Substitutions in a minibinder against an MmcQ/YjbR family protein

The target is a bacterial DNA-binding protein of the MmcQ/YjbR family. The site is a largely helical surface where hydrophobic side chains lie among charged ones.

Target sequence: MARAGRCRCRPGRVQAGCRVSARGSPPLDRALVNLSTARRLALSLPDVTEEDHHGRPSFRVRGRIFATVPDQEHLNIFIEPMDVDGVVRLDPDVFAPVMWGQEVKGVRVHLPRASSVMVRDLLTAAWRRKAPKRGR

Starting minibinder, 67 residues: SVEIIDRQMRRAAAEVKSMMRSKEYGKAAHFLDFMFKILLREAARAAELRERYEELEALREEVRRAQ

All structures and binding effects here are computed estimates that experiments would have to confirm.

At the start, the binder's first helix sets Arg7, Arg11 and Glu15 against target Asp91, Leu90 and Arg89, respectively. Its second helix supplies a hydrophobic face that includes Phe31, Phe34, Met35 and Ile38. Each trial alters the working design, the best binder so far, and every substitution refers to the binder.

Q: I'm deciding whether to order p.Ile4Met/Phe34Gln/Met35Ala. Is it predicted to bind better or worse than the starting design?

A: Neither; it is predicted to bind about the same, so the starting design stays. In a shifted pose, binder Gln34 keeps target Asp83 but loses Val87, and binder Ala35 only grazes target Leu90. Binder Met4 now rests against target Arg113 and Ala114, which may offset those losses.

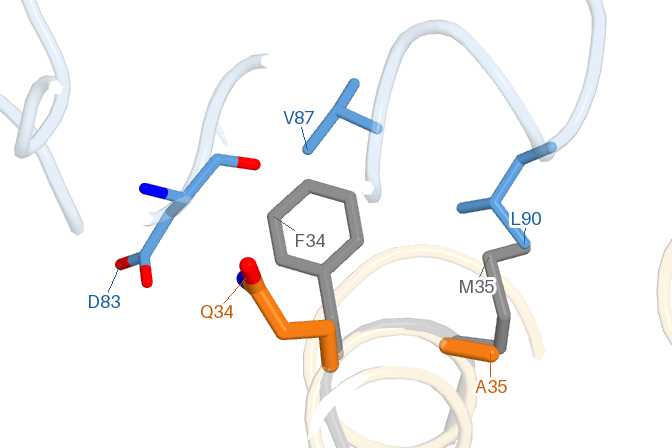
Substitutions p.Phe34Gln/Met35Ala, old side chains gray and new ones orange, with target Asp83, Val87 and Leu90 in blue and the old binder overlaid on the new pose. Each close-up shows one of several predicted models, with close polar atoms joined by dashes; a bond that most other predictions lack is treated as absent in the text.

Q: Is p.Phe31Ser/Phe34Leu/Arg41Pro an upgrade?

A: No, a predicted downgrade, with no reliable placement on the target. It removes the rings covering target Gly86, Val87 and Leu90, along with the arginine paired with target Asp121. Proline may also disrupt the second helix, but these effects cannot be separated.

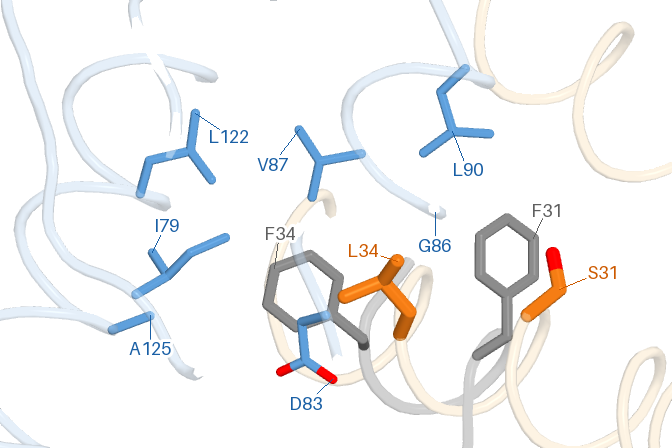
Substitutions p.Phe31Ser/Phe34Leu near target Asp83, Gly86, Val87 and Leu90.

Q: Might p.Phe34Tyr/Arg41Glu make this a weaker binder?

A: Yes, it is predicted to be weaker, and its pose is uncertain. Binder Glu41 could repel target Asp121, the arginine's former partner, while binder Tyr34 may bring a polar hydroxyl too near target Val87.

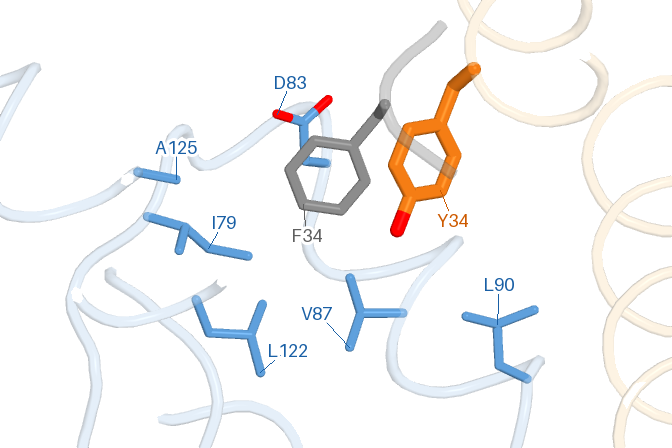
Substitution p.Phe34Tyr, overlaid on the earlier pose, with target Asp83, Val87 and Leu122.

Q: Would you tell me whether p.Arg11Trp/Glu15Ser/Phe34Leu is expected to bind more tightly or more loosely than the working design?

A: More loosely, by prediction, and without a dependable pose. Binder Arg11 had hydrogen-bonded to the backbone of target Leu90, which bulky tryptophan may be unable to do. The smaller residues at binder positions 15 and 34 may also cover less of target Arg89 and Val87.

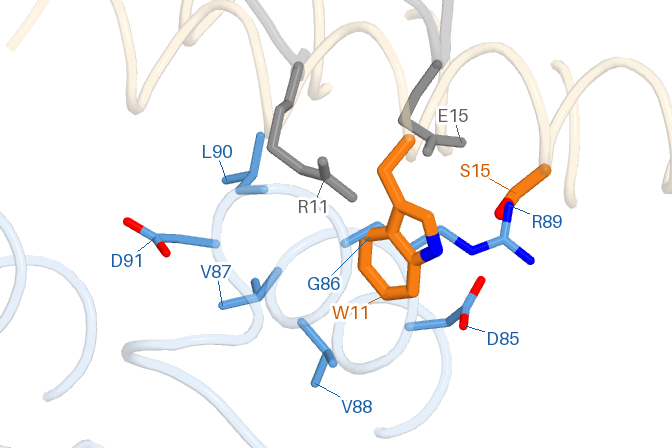
Substitutions p.Arg11Trp/Glu15Ser, overlaid on the earlier pose, with target Arg89, Leu90 and Asp91.

Q: Before I order p.Arg11Lys/His30Met/Leu39Met, should I expect better or worse binding?

A: Worse; predicted binding drops, and the variant cannot be placed with confidence. Methionine cannot reproduce the hydrogen bond from binder His30 to target Asp83. The other substitutions alter side chains that met target Leu90 and Met118, so the cause remains open.

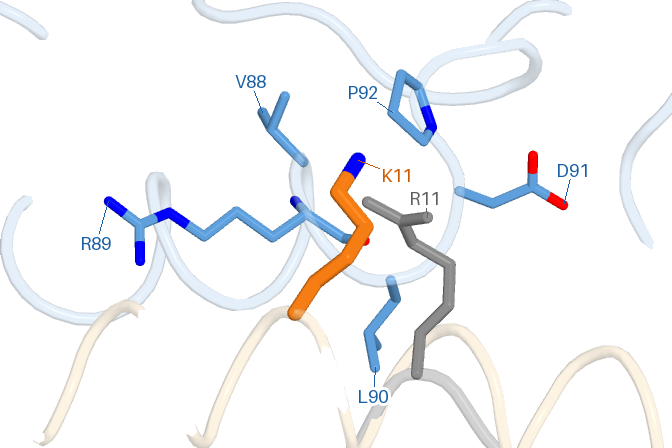
Substitution p.Arg11Lys, overlaid on the earlier pose, with target Arg89, Leu90 and Asp91.

Q: Is p.Arg45Leu/Ala47Pro an upgrade?

A: No, more of a predicted sidegrade, though an uncertain pose leaves some doubt. Neither original residue, one ending the second helix and one in the following loop, had lasting contact with the target, which may explain the indifference. The starting design remains the working design.

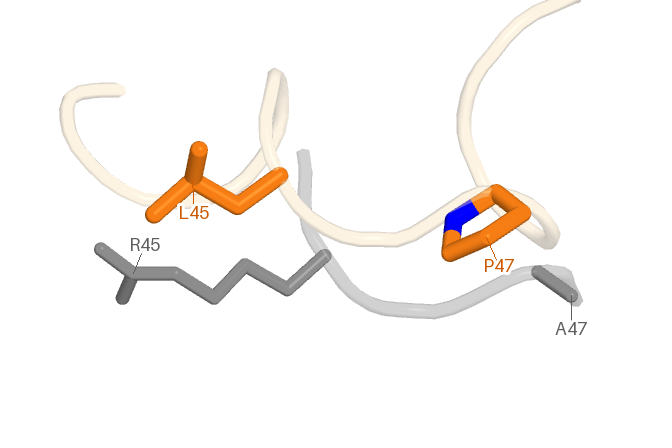
Substitutions p.Arg45Leu/Ala47Pro, with no target residue near enough to show.

Q: I was wondering whether p.Gln8Ile/Ser18Arg weakens the binder.

A: It is predicted to be stronger, in fact, and becomes the working design. On the first helix, Ile8 settles against target Met118, which glutamine only brushed, and Arg18 reaches target Arg89 despite their like charges. The pose shifts, pairing binder Lys27 with target Asp85 and bringing binder His30 against target Glu80. Added hydrophobic contact plausibly helps, but neither substitution can take sole credit.

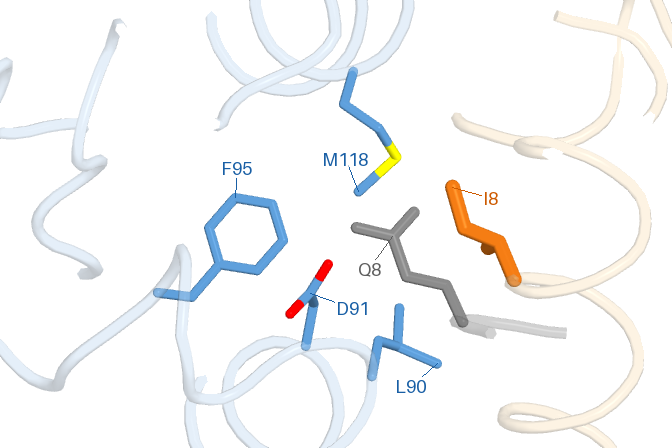
Substitution p.Gln8Ile among target Leu90, Asp91, Phe95 and Met118.

Q: Would you say whether p.Ser1Met is modelled to bind more tightly or more loosely?

A: It is modelled to bind more tightly, and is carried forward. The binder's terminal serine only skimmed target Asp29, whereas the longer, nonpolar methionine lies against target Val117. Binder Ile5 joins it there, binder Phe34 gains target Leu122, and binder Arg41 hydrogen-bonds to the backbone of target Asp121. The benefit may therefore extend beyond the terminus.

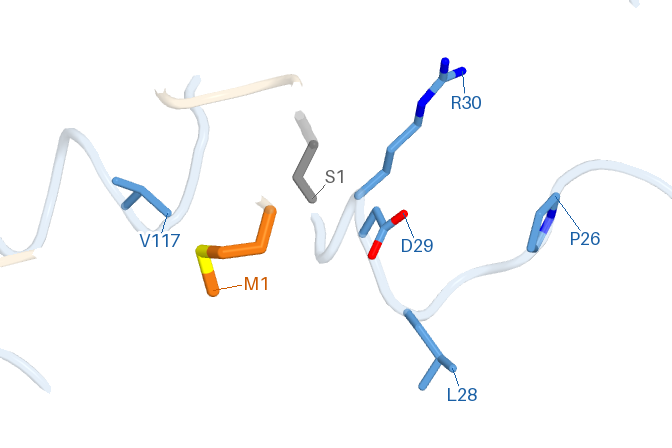
Substitution p.Ser1Met near target Asp29 and Val117.

Q: If I order p.Met1Ser/His30Arg, should I expect better or worse binding?

A: Far worse; predicted binding drops sharply. Binder Arg30 forms a salt bridge with target Asp83 but no longer meets Glu80. Binder positions 1 and 5 release target Val117, and binder Arg18 loses target Asp85 and Arg89. Undoing the helpful methionine probably contributes, while the share due to position 30 is unknown.

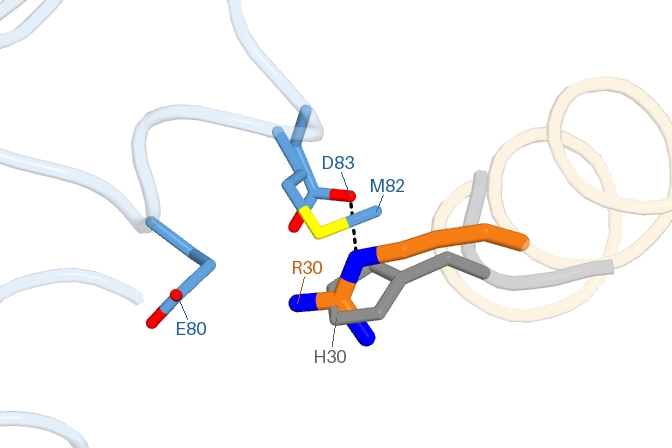
Substitution p.His30Arg beside target Glu80, Met82 and Asp83.

Q: Is p.Lys27Val/Phe31Gln/Phe34Tyr an upgrade?

A: No, a large predicted downgrade, with no trustworthy pose. Valine cannot keep the lysine's salt bridge to target Asp85. Both phenylalanines also give way to more polar residues, which may suit the hydrophobic surface around target Val87 poorly.

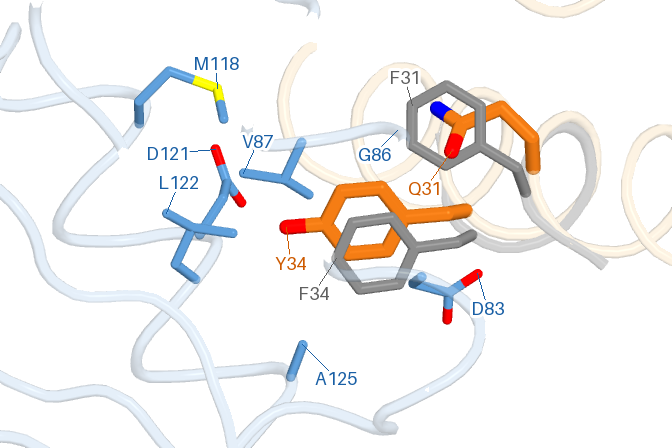
Substitutions p.Phe31Gln/Phe34Tyr, overlaid on the earlier pose, with target Asp83, Gly86, Val87 and Leu122.

Q: Might p.Glu42Arg make the binder weaker?

A: Yes, the prediction is a weaker binder. On the second helix, Glu42 paired with target Arg120, touched target Val117 and sat near the like-charged target Asp121. Arginine swaps the attraction and the repulsion and gives up the valine. Binder Arg18 and Lys27 also lose contact with target Asp85, and new contacts with target Ser115 and Met118 apparently do not compensate.

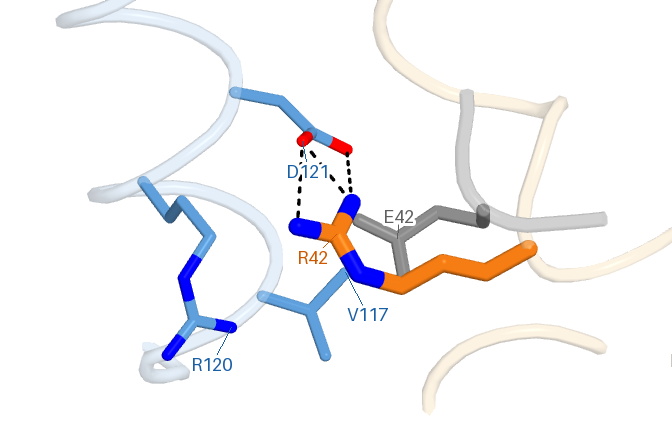
Substitution p.Glu42Arg with target Val117, Arg120 and Asp121.

Q: Would you kindly tell me whether p.Lys27Arg is expected to bind more tightly or more loosely?

A: Far more loosely, according to the prediction. Binder Lys27, on the second helix, formed a salt bridge with target Asp85. Arginine keeps the charge, so its larger, flat tip may be the difficulty, but with no reliable pose the contacts cannot explain the loss.

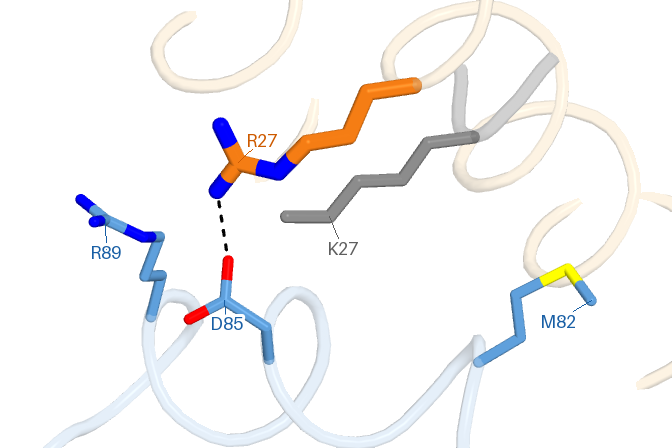
Substitution p.Lys27Arg near target Met82, Asp85 and Arg89.

Q: I'm considering p.Ile8Tyr/Leu56Met. Is it predicted to bind better or worse?

A: Better; predicted binding improves, and both substitutions are kept. Where isoleucine met only target Met118, binder Tyr8 also lies against target Leu90, Asp91 and Phe95 and hydrogen-bonds to that aspartate. A ring with a polar tip seems well matched to this hydrophobic patch with an acidic edge. Binder Ile4 also gains target Ser115. Met56, on the binder's third helix, makes no lasting target contact, so tyrosine is the likelier cause, though it is not tested alone.

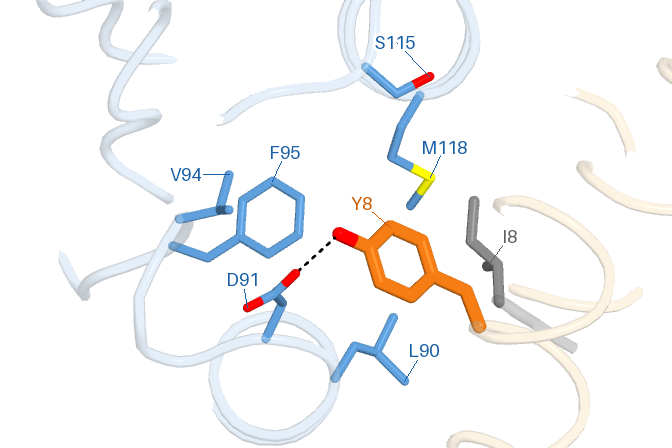
Substitution p.Ile8Tyr among target Leu90, Asp91, Phe95 and Met118.

Q: Is p.Asp6Ser/Lys37Gln an upgrade?

A: No, a predicted sidegrade, and it is not kept. These positions, on the binder's first and second helices, do not steadily engage the target before or after, so their charges appear to matter little here.

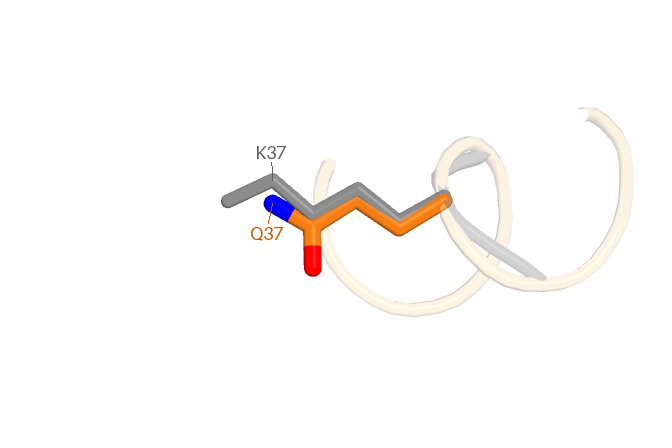
Substitution p.Lys37Gln, with no target residue within drawing range.

Q: I was wondering whether p.Tyr8Glu/His30Asp/Ile38Lys makes a weaker binder.

A: Yes, it is predicted to be much weaker, with its pose unresolved. Acids replace the side chains that hydrogen-bonded to target Asp91 and Asp83, probably inviting repulsion. Binder Lys38 could in principle pair with target Asp121, which isoleucine touched, but it does not rescue the combination.

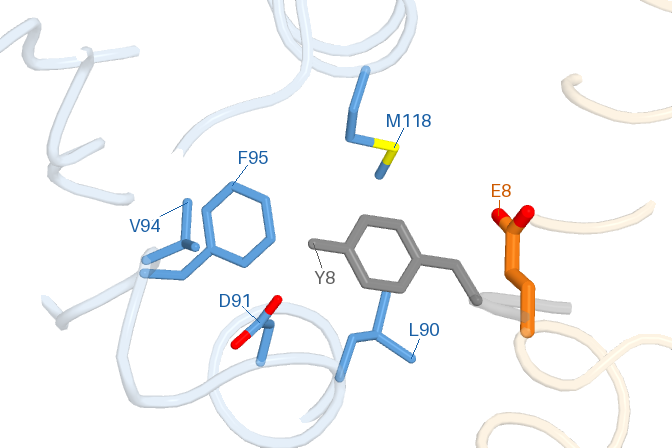
Substitution p.Tyr8Glu, overlaid on the earlier pose, with target Leu90, Asp91, Phe95 and Met118.

Q: Would you tell me whether p.Ile5Leu/Lys37Gln/Ala46His is modelled to bind more tightly or more loosely?

A: It is modelled to bind more tightly, and becomes the working design. The substituted residues offer little explanation: binder Leu5 loses target Val117, binder Gln37 scarcely reaches target Asp121 and Arg128, and His46, in a binder loop, has no lasting target contact. The gain may be indirect, as binder Arg7 pairs with target Asp91 and binder Ile38 meets target Leu122, although some packing against target Asp85, Arg89 and Ser115 is lost.

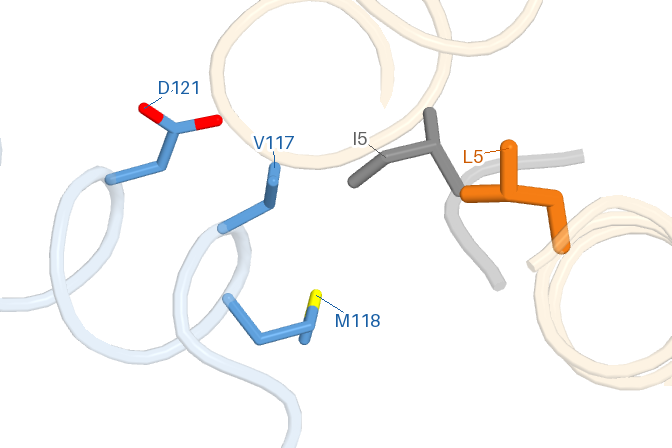
Substitution p.Ile5Leu with target Val117, Met118 and Asp121.

Q: I'm deciding whether to order p.Tyr8Phe/Arg11Lys/Met35Leu. Should I expect better or worse binding?

A: Far worse; predicted binding falls steeply. Lacking the hydroxyl, binder Phe8 loses the hydrogen bond to target Asp91 and retains only target Met118. Binder Lys11 preserves the arginine's contacts, but binder Leu35 leaves target Leu90, and binder Phe34 and Ile38 leave target Leu122. Contacts regained elsewhere, including a salt bridge to target Asp85, do not make up for this. The missing hydroxyl is a plausible cause, but not an isolated one.

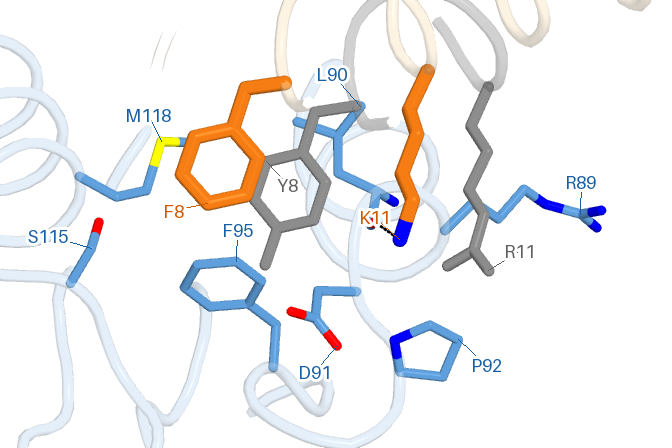
Substitutions p.Tyr8Phe/Arg11Lys with target Leu90, Asp91, Phe95 and Met118.

Q: Is p.Glu15Lys/Phe31Met/Ile38Ala an upgrade?

A: No, a large predicted downgrade, and no pose is convincing. Binder Lys15 reverses a charge that paired with target Arg89, binder Met31 replaces the ring over target Gly86, and binder Ala38 is probably too short to reach target Leu122. Any of these could contribute.

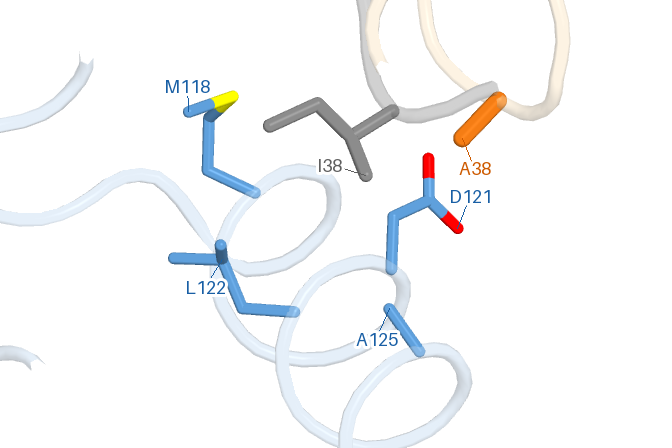
Substitution p.Ile38Ala, overlaid on the earlier pose, with target Met118, Asp121, Leu122 and Ala125.

Q: Might p.Tyr8Glu on its own make a weaker binder?

A: Yes, it is predicted to be far weaker, and the working design stands. The pose shifts as binder Glu8 pairs with target Arg89 and abandons target Asp91, Phe95 and Met118. Binder Arg7 and Arg11 lose their holds on target Asp91 and Leu90. The new salt bridge seems a poor exchange for the tyrosine's ring and hydrogen bond.

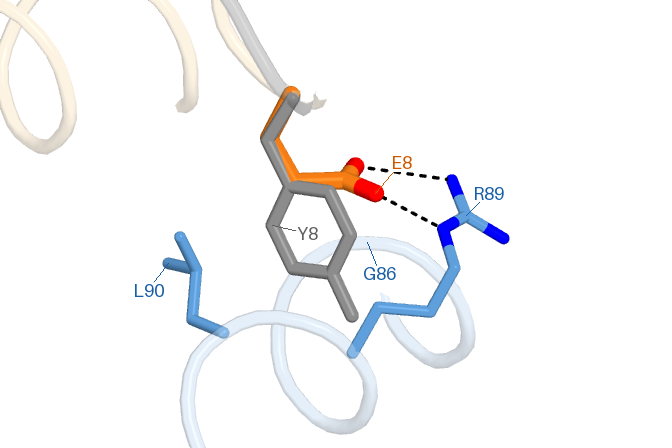
Substitution p.Tyr8Glu with target Gly86, Arg89 and Leu90, the old binder overlaid on the new pose.

The best design overall is p.Ser1Met/Ile5Leu/Gln8Tyr/Ser18Arg/Lys37Gln/Ala46His/Leu56Met relative to the start. It is predicted to bind far better than the starting design, and its interface is modelled with confidence.

Final sequence: MVEILDRYMRRAAAEVKRMMRSKEYGKAAHFLDFMFQILLREAARHAELRERYEEMEALREEVRRAQ

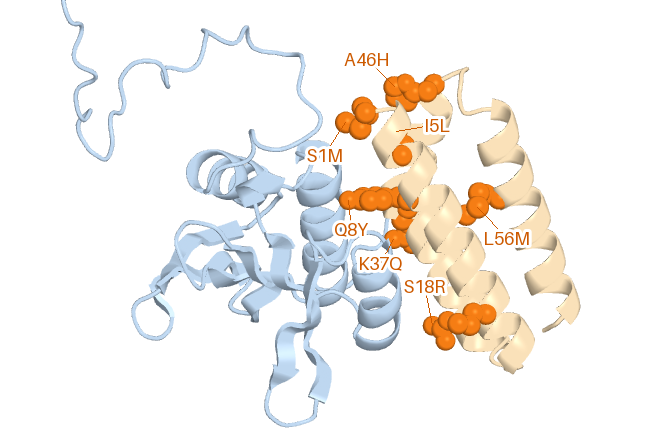
The final complex, with the target pale blue, the binder pale orange and side chains that differ from the start as orange spheres.

On the binder's first helix, the predictions favor tyrosine at position 8, covering target Leu90, Phe95 and Met118 while hydrogen-bonding to target Asp91. Around it, binder Arg7 pairs with target Asp91, binder Arg11 holds the backbone of target Leu90, and binder Glu15 pairs with target Arg89. At position 1, hydrophobic methionine reaching target Val117 is favored over serine.

On the second helix, they favor lysine over arginine at 27 and glutamate over arginine at 42, each comparison resting on a single substitution. They also favor keeping binder His30 as a hydrogen-bond partner for target Asp83, and a hydrophobic face of binder Phe31, Phe34, Met35 and Ile38 over target Gly86, Val87, Leu90 and Leu122. That evidence comes from combined substitutions, and positions 34 and 35 tolerate glutamine and alanine when binder Met4 accompanies them.

The predictions argue against glutamate at position 8, and against combinations that strip the second helix of both phenylalanines or reverse a charge in an existing salt bridge. They give no assurance that a conservative substitution is safe, or that a new salt bridge repays the packing lost to make it.